The target is a MerR family DNA-binding transcriptional regulator from the FCB group.

Target sequence: MPEFKINRVYYSISEVSKLTGVEPYVLRYWETEFEQLKPSKNKAGNRIYTNRDIKIIMMIKRLLRDEGYTIEGAKKVLRNYNPDEDPTDITIEDGKVKLSKISDPELRQDLIEIKKILELILSKL

Starting nanobody, numbered sequentially along the chain: DVQLVESGGGSVQAGGSLRLSCAASGRTSSLKMMAWFRQAPGKEREFVVAIFLSNGHTSYADSVKGRFTISVDNAKDTVYLQMNSLKPEDTAVYYCAAGTSVFSEGLDYDYWGLGTQVTVSS

In silico complex, binder last:
């Protein structure tokens, strides 16, 4: 059983910084403010980020940069944010993280319902 | 708008100390973070240290940890950089930067100073 995986499932702070455009020193600061951002550390003490962590980082970035929230406002929004239930998809294009939203309301609703059915099936294993 | 003026640069022997200041004026109440960057000849501007004004959290580049200390005055409009145990590798123009948010992409800060020269001779 591997204790450390350096593959496309796990990212270093440098890789996350490149993908998200958030500097490592800002990411370290966000850890002190946002309880939802708690990346694991490997045995050498280096941070290991997952796709779930990247979703949280991109949400923080959106709230602070694009929507003008204060730190306290962003904390409140994040309390109710579940990245596992977020229909926004994370893709990597040209070495950057891209967030895509489904703009067709009917299609978006259908995909949400399909996701819920799949999660229910998985929970009955 | 905000203006940033650095001071305190100069020449010093290796192992010596210098204290840089960055005085902010104008609409300084909008500032959320301040930082020091440096640029040696022929190199890209690099991060040295940042302070986040809301909670005082500081973040240092590995190359300066334990040698440099950032602080801010009570009015939070002047930032200081105490540089101890200086090495020739610390020779650069030091720039003060400030942001109105707690987010930064590379060198995308709202305000920059003109820089102050630090020269460390062996």
């Amino acid at each position: 059983m591997p204790e450390f995986k350096i593959n496309r499932v796990y990212y270093s702070i440098s890789e996350v910084s490149k993908l998200t455009g958030v500097e490592p020193y800002v990411l370290r600061y966000w850890e002190t403010e946002f309880e939802q951002l708690k990346p694991s550390k490997n045995k050498a003490g280096n941070r290991i980020y997952t796709n779930r962590d990247i979703k949280i980082i991109m949400m923080i970035k959106r709230l602070l940069r694009d929507e003008g929230y204060t730190i306290e406002g962003a904390k409140k929004v994040l309390r109710n944010y579940n990245p596992d239930e977020d229909p926004t998809d994370i893709t990597i294009e040209d070495g950057k993280v891209k967030l895509s939203k489904i703009s067709d309301p009917e299609l978006r609703q259908d995909l949400i319902e399909i996701k819920k059915i799949l999660e229910l099936i998985l929970s009955k294993l | 708008d905000v203006q940033l003026v650095e001071s305190g640069g100069g020449s010093v022997q290796a192992g010596g100390s210098l204290r840089l200041s960055c005085a902010a004026s104008g609409r300084t109440s909008s500032l959320k973070m301040m930082a020091w960057f440096r640029q040696a000849p022929g190199k890209e501007r690099e991060f040295v240290v940042a302070i986040f004004l809301s909670n005082g959290h500081t973040s240092y580049a590995d190359s300066v940890k334990g040698r440099f200390t950032i602080s801010v005055d009570n009015a939070k409009d002047t930032v200081y950089l105490q540089m101890n145990s200086l090495k020739p590798e610390d020779t650069a123009v030091y720039y003060c930067a400030a942001g109105t948010s707690v987010f930064s992409e590379g060198l995308d800060y709202d305000y920059w100073g003109l820089g102050t020269q630090v020269t460390v001779s062996s």

All structures and outcomes here are computed rather than measured, so they are plausible predictions that remain untested.

## Variant 1: His57Phe

What happens when His57Phe puts a more hydrophobic ring in the binder's CDR2?

Computed binding goes up. Histidine lies against the target's Tyr29 and Thr32, and phenylalanine keeps those contacts while also reaching Arg28. A larger, nonpolar ring probably covers this stretch of helix better, since even arginine offers a hydrocarbon stem to rest on. The change is carried forward.

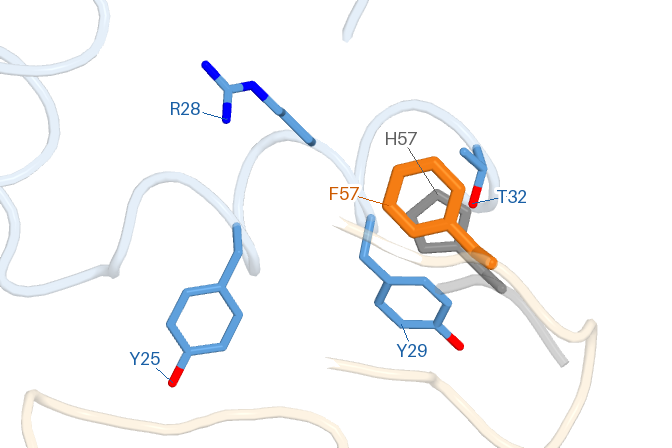
His57Phe is shown with the old side chain in gray, the new one in orange, and target residues Tyr25, Arg28, Tyr29 and Thr32 in blue. Throughout, dashed lines are the polar contacts of just the one model drawn; the text follows the consensus of the predictions, so the two can differ.

## Variant 2: Phe52Val

How does Phe52Val, which leaves a smaller hydrophobic side chain in CDR2, compare with the best design so far?

The modelled interface deteriorates sharply. Phe52 rests against the target's Tyr25 and Tyr29, whereas with valine the binder cannot be placed reliably. Valine is probably too short to span these tyrosines, and it has no flat face to offer them. Phe52 stays.

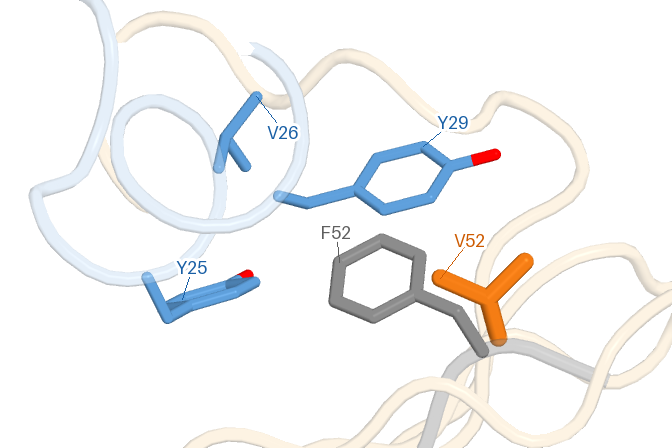
Phe52Val is shown beside the target's Tyr25, Val26 and Tyr29.

## Variant 3: Phe57Glu

What does a negative charge in CDR2, introduced by Phe57Glu, do?

Computed binding goes down steeply. In place of the ring's contacts with the target's Arg28, Tyr29 and Thr32, there is no dependable binding arrangement. Glutamate could in principle pair with Arg28, but that possibility apparently does not make up for the lost nonpolar surface. The binder keeps Phe57.

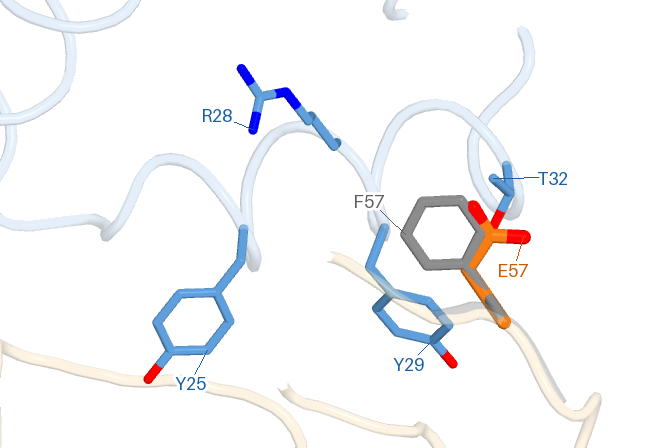
Phe57Glu is laid onto the earlier design's pose, with target residues Tyr25, Arg28, Tyr29 and Thr32.

## Variant 4: Val102His

In CDR3, Val102His trades a small branched side chain for a polar ring. How does the design respond?

The modelled interface improves. Valine touches the target's Tyr29 and Ile71 and hydrogen-bonds through its backbone to Trp30. Histidine preserves the Ile71 and Trp30 interactions and adds a hydrogen bond to Tyr29.

Nearby, binder Ser104 gains a backbone-to-backbone hydrogen bond with target Glu23, while binder Glu105 loses its salt bridges to target Lys61 and Arg65. The new hydrogen bonds seem to outweigh those charge pairs. His102 joins Phe57 in the best design so far.

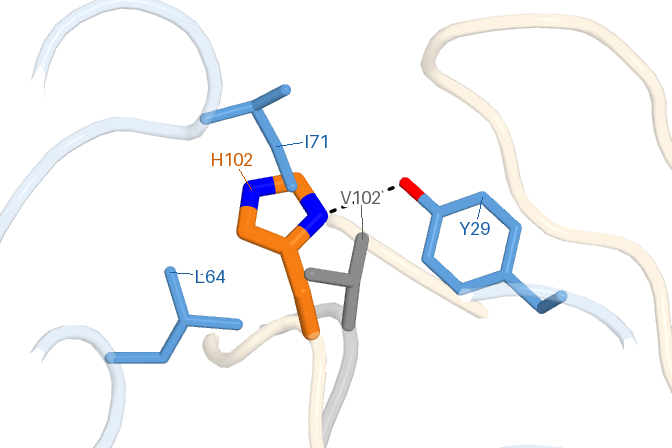
Val102His appears with the target's Tyr29, Leu64 and Ile71.

## Variant 5: Tyr109Val

What follows from shortening a CDR3 side chain with Tyr109Val?

Computed binding goes down by a wide margin. Tyr109 hydrogen-bonds to the target's Tyr25, which valine, short and without a hydroxyl, only grazes. The binder shifts, its His102 loses the backbone bond to target Trp30, and its Lys65 ends up near the similarly charged target Arg28. Tyr109 may therefore help set the binder's orientation, and it is retained.

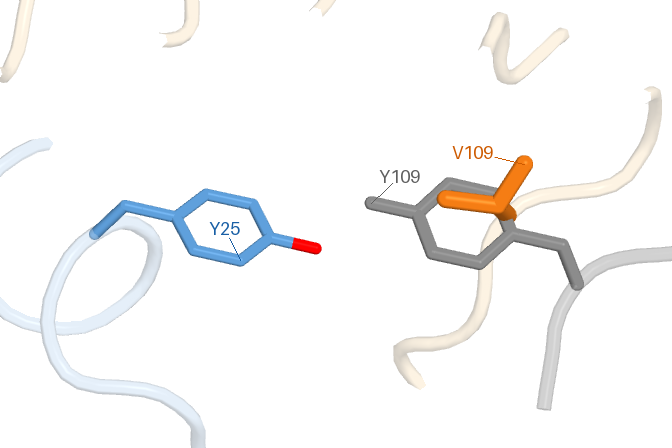
Tyr109Val is drawn next to target Tyr25.

## Variant 6: His102Phe

His102Phe keeps a ring at this CDR3 position but removes its nitrogens. Which way does the prediction move?

The modelled interface deteriorates. Phenylalanine still contacts the target's Tyr29 and Ile71 and keeps the backbone bond to Trp30, but its ring cannot hydrogen-bond to Tyr29 as histidine does. The backbone link from binder Ser104 to target Glu23 also disappears. Valine lacks these same bonds, suggesting that histidine's polarity matters more than bulk. His102 remains.

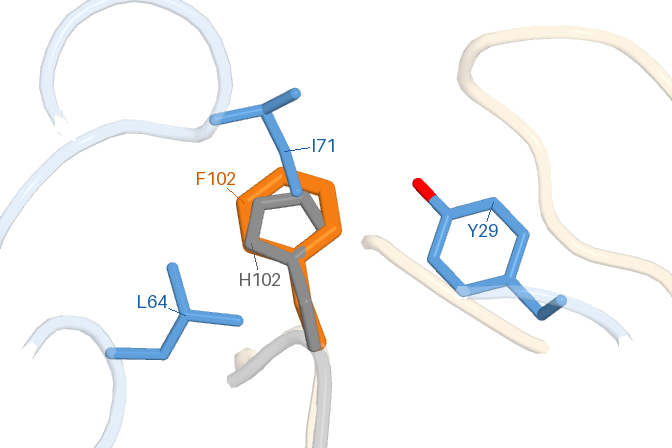
His102Phe is shown among target residues Tyr29, Leu64 and Ile71.

## Variant 7: Gly106Tyr

What is the effect of Gly106Tyr, which adds a large side chain to CDR3?

Computed binding goes down. Glycine's backbone hydrogen-bonds to the target's Glu23, while tyrosine simply leans on that residue. Binder Ser104 also loses its hydrogen bonds to target Glu23 and Tyr25, although binder Glu105 regains a salt bridge to target Arg65. Glycine's flexibility probably lets the loop bring its backbone close to the target, and Gly106 is kept.

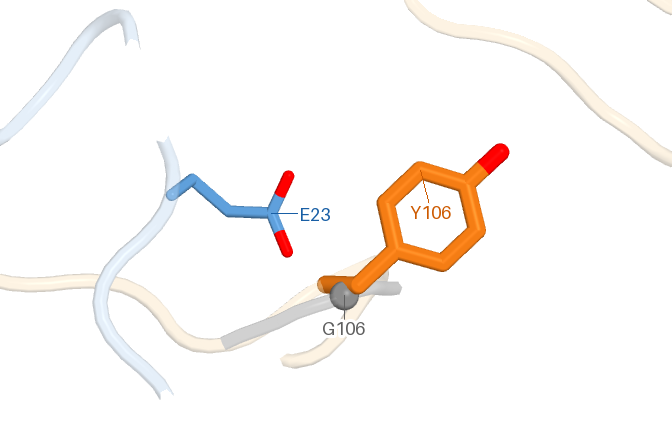
Gly106Tyr is pictured with the target's Glu23.

## Variant 8: Phe57Gly

How does the binder fare when Phe57Gly removes this CDR2 side chain altogether?

The modelled interface deteriorates badly. Where phenylalanine covers the target's Arg28, Tyr29 and Thr32, glycine scarcely reaches Tyr29. Binder Phe52 also loses contact with target Tyr25 and Val26, so the ring at 57 may support its neighbor's packing. New hydrogen bonds from the binder's Asn55 and Ser59 do not compensate, and the change is dropped.

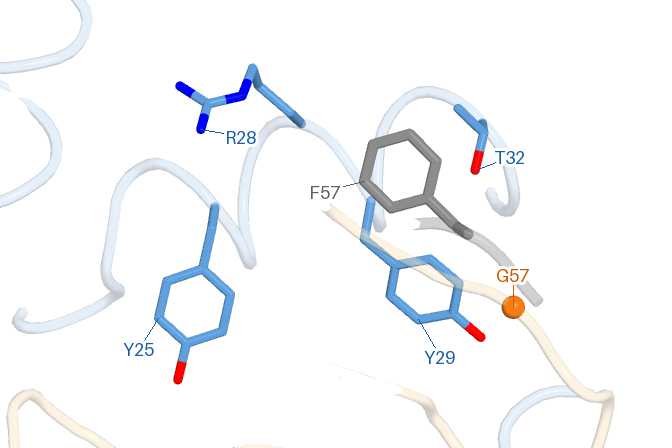
Phe57Gly appears alongside target Tyr25, Arg28, Tyr29 and Thr32.

## Variant 9: Tyr109His

Tyr109His gives CDR3 a smaller ring that can still form hydrogen bonds. What results?

Computed binding goes down. Tyrosine's hydrogen bond to target Tyr25 is lost, and histidine finds no lasting contact, perhaps because its reach is shorter. The binder's Phe37 now touches Tyr25, but its Phe52 and Phe103 lose contact with target Val26 and Val22, respectively. Tyr109 stays in place.

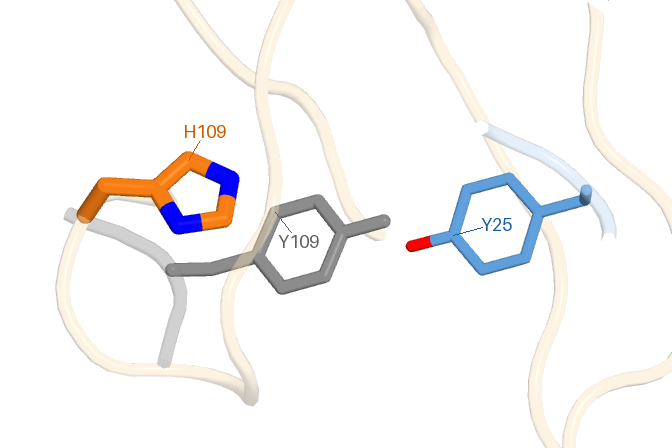
Tyr109His is shown near the target's Tyr25.

## Variant 10: Ala50Leu

What does Ala50Leu do by adding hydrophobic bulk to CDR2?

It makes the modelled interface deteriorate severely. Alanine's methyl group sits against the target's Tyr25, and with leucine no trustworthy complex emerges. The binder's Phe47, Phe52 and Ser59 also gather around that tyrosine, so leucine probably takes up room the target's ring needs. Ala50 is retained.

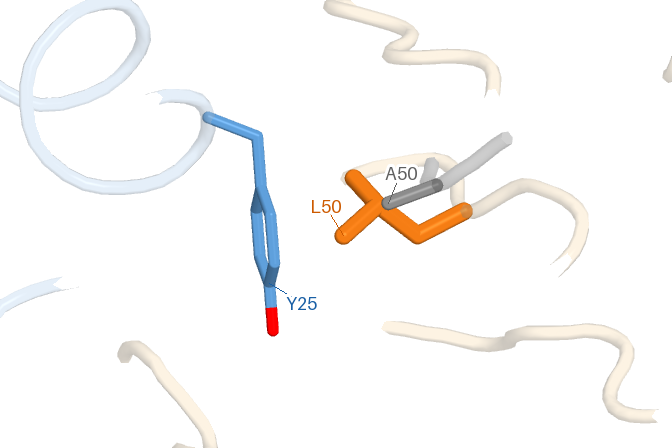
Ala50Leu is drawn with target Tyr25.

## Variant 11: Phe52Tyr

Phe52Tyr adds a hydroxyl to a CDR2 ring. How much difference does it make, and in which direction?

Computed binding goes down a long way. Tyrosine still meets the target's Tyr25 and Tyr29, but lacks the Val26 contact that Phe52 makes in the best design so far. Hydrogen bonds from binder Ser54 to target Tyr29 and from binder Ser104 to target Glu23 vanish too. The hydroxyl probably fits poorly in this snug, largely nonpolar spot, and the change is discarded.

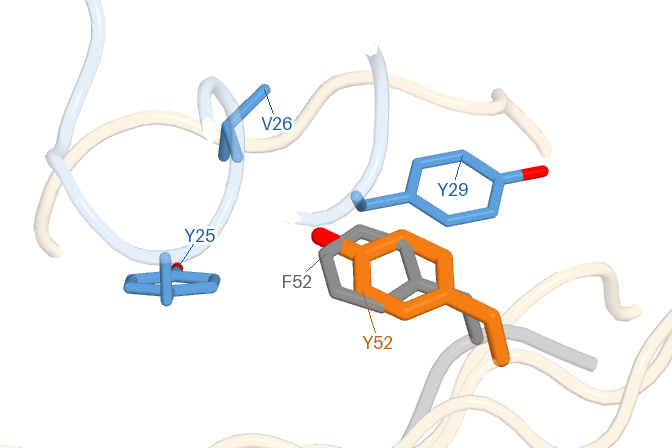
Phe52Tyr is pictured with target residues Tyr25, Val26 and Tyr29.

## Variant 12: Ser104Trp

What happens when Ser104Trp places the largest side chain in CDR3?

The modelled interface deteriorates. Serine hydrogen-bonds to the target's Tyr25 and, backbone to backbone, to Glu23. Tryptophan instead lies against target Trp30, Lys61, Leu64 and Arg65, and binder Glu105 recovers its salt bridges.

However, binder His102 loses its backbone bond to target Trp30, and binder Phe103 leaves target Val22. Tryptophan may be competing for the patch that Phe103 already occupies, distorting the loop. Ser104 stays.

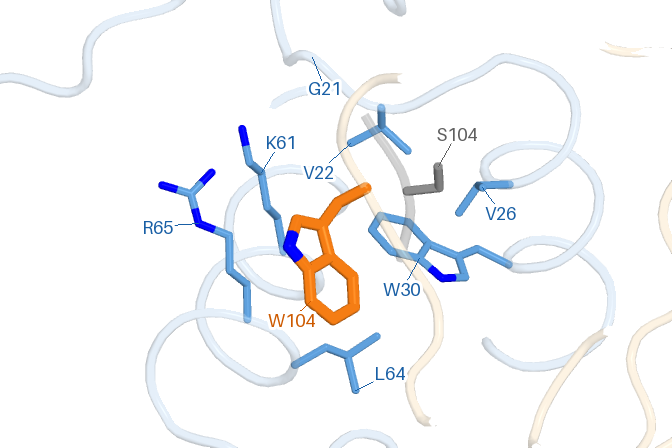
Ser104Trp is shown with the target's Gly21, Val22, Val26, Trp30, Lys61, Leu64 and Arg65.

## Variant 13: Phe52Ile

How does a branched aliphatic side chain perform in CDR2 with Phe52Ile?

Computed binding goes down drastically. Phenylalanine nestles against the target's Tyr25, Val26 and Tyr29, but the isoleucine variant has no convincing placement. Together with valine and tyrosine, this suggests that the site needs a side chain both flat and nonpolar. Phe52 is kept.

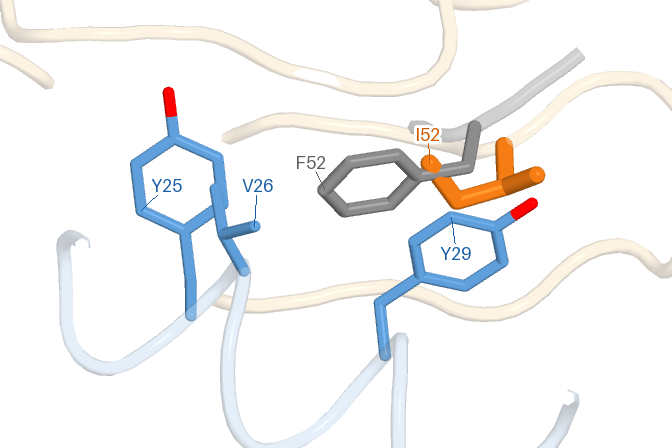
Phe52Ile appears beside target Tyr25, Val26 and Tyr29.

## Variant 14: Phe57Asp

What comes of Phe57Asp, which puts a short acidic side chain in CDR2?

The modelled interface deteriorates greatly. Without phenylalanine lying across the target's Arg28, Tyr29 and Thr32, the binder's position becomes uncertain. Aspartate, like glutamate, may be repelled by target Glu33. Since uncharged glycine also fares very poorly, though, the missing ring is the simpler explanation. Phe57 remains.

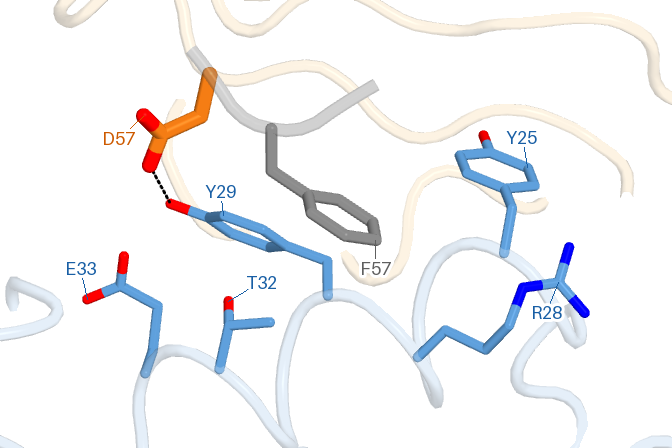
Phe57Asp is drawn with the target's Tyr25, Arg28, Tyr29, Thr32 and Glu33.

## Variant 15: Glu105Tyr

Glu105Tyr exchanges a charge in CDR3 for an aromatic ring. How does this compare with the best design so far?

Computed binding goes up. Glu105, without its salt bridges since Val102His, touches only the target's Gly21. Tyrosine extends along the target loop formed by Gly21, Val22 and Glu23. Its broad ring probably covers this loop better than an unpaired carboxylate can. Tyr105 is carried forward with Phe57 and His102.

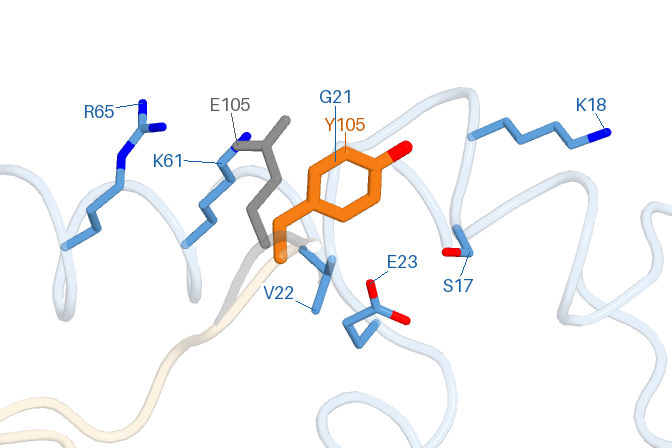
Glu105Tyr is shown with target Ser17, Lys18, Gly21, Val22, Glu23, Lys61 and Arg65.

## Variant 16: Gly99Asn

What does Gly99Asn do by adding a polar side chain early in CDR3?

Computed binding is essentially unchanged. Neither glycine nor asparagine makes a persistent contact with the target, which probably explains the tolerance. Binder Ser104 picks up a packing contact with target Tyr25, to no clear benefit. The best design so far keeps Gly99.

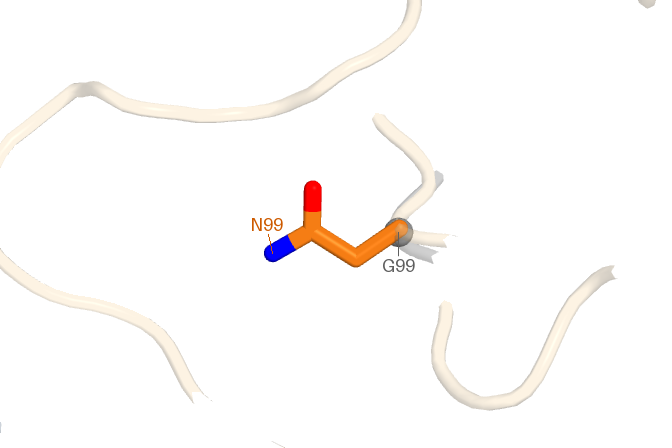
Gly99Asn is shown with no target residue close enough to be drawn.

## Variant 17: Tyr105Ala

How does the design respond when Tyr105Ala trims this CDR3 ring to a methyl group?

The modelled interface deteriorates sharply. Tyrosine's coverage of the target's Gly21, Val22 and Glu23 shrinks to glancing contact with Gly21 and Glu23. Binder Ser104 also loses its backbone bond to target Glu23, suggesting that the ring both supplies packing and steadies the adjacent backbone. Tyr105 is retained.

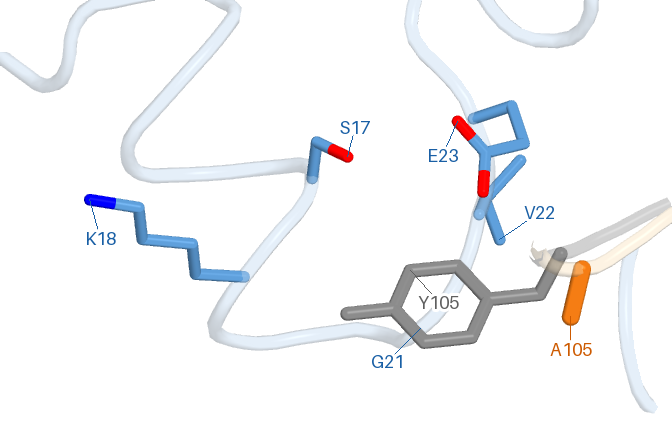
Tyr105Ala appears with target residues Ser17, Lys18, Gly21, Val22 and Glu23.

## Variant 18: Tyr109His with Tyr105 present

What does Tyr109His do now that CDR3 carries Tyr105?

Computed binding goes down steeply. This time histidine preserves the hydrogen bond to target Tyr25, so that contact alone does not explain the result. The binder's Phe52 and Phe103 again lose target Val26 and Val22, its Lys65 approaches target Arg28, and its Ser104 loses the backbone bond to target Glu23. Tyrosine's length may let it reach Tyr25 without pulling the rest of the binder out of position. Tyr109 stays.

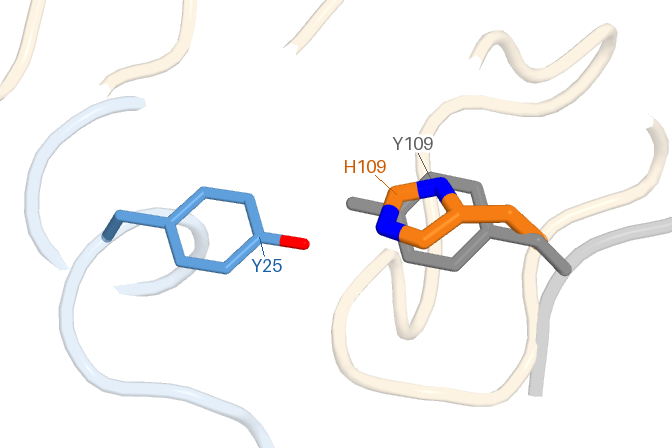
Tyr109His is pictured beside target Tyr25.

## What this target wants from a binder

The best design overall combines His57Phe, Val102His and Glu105Tyr. Its computed binding is far above that of the starting nanobody, and its interface is predicted with confidence.

Final sequence: DVQLVESGGGSVQAGGSLRLSCAASGRTSSLKMMAWFRQAPGKEREFVVAIFLSNGFTSYADSVKGRFTISVDNAKDTVYLQMNSLKPEDTAVYYCAAGTSHFSYGLDYDYWGLGTQVTVSS

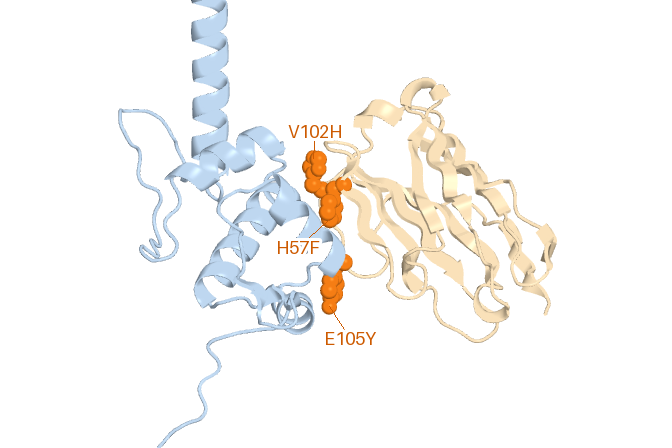
The whole final complex is shown with the target in pale blue, the binder in pale orange, and side chains that differ from the start as orange spheres.

The predictions favor a binder that fits closely around the target's Tyr25 and Tyr29. In CDR2, that means a small side chain at position 50 and phenylalanine at 52 and 57, with polar Ser54, Asn55 and Ser59 hydrogen-bonding along the same target helix.

In CDR3, they favor histidine at 102 to hydrogen-bond with target Tyr29, tyrosine at 105 to cover the target loop from Gly21 to Glu23, and tyrosine at 109 to reach target Tyr25. The small binder residues Ser104 and Gly106 hold target Glu23 through their backbones. Binder Phe103 contacts target Val22, Trp30, Lys61 and Arg65, although no variant tests it.

The predictions argue against extra bulk at binder positions 50, 104 and 106, a hydroxyl or an aliphatic side chain at 52, an acid or glycine at 57, a nonpolar side chain at 102, and shorter side chains at 105 and 109. Salt bridges to the target's Lys61 and Arg65 appear dispensable, counting for less in the modelled interface than well-fitted rings and backbone hydrogen bonds.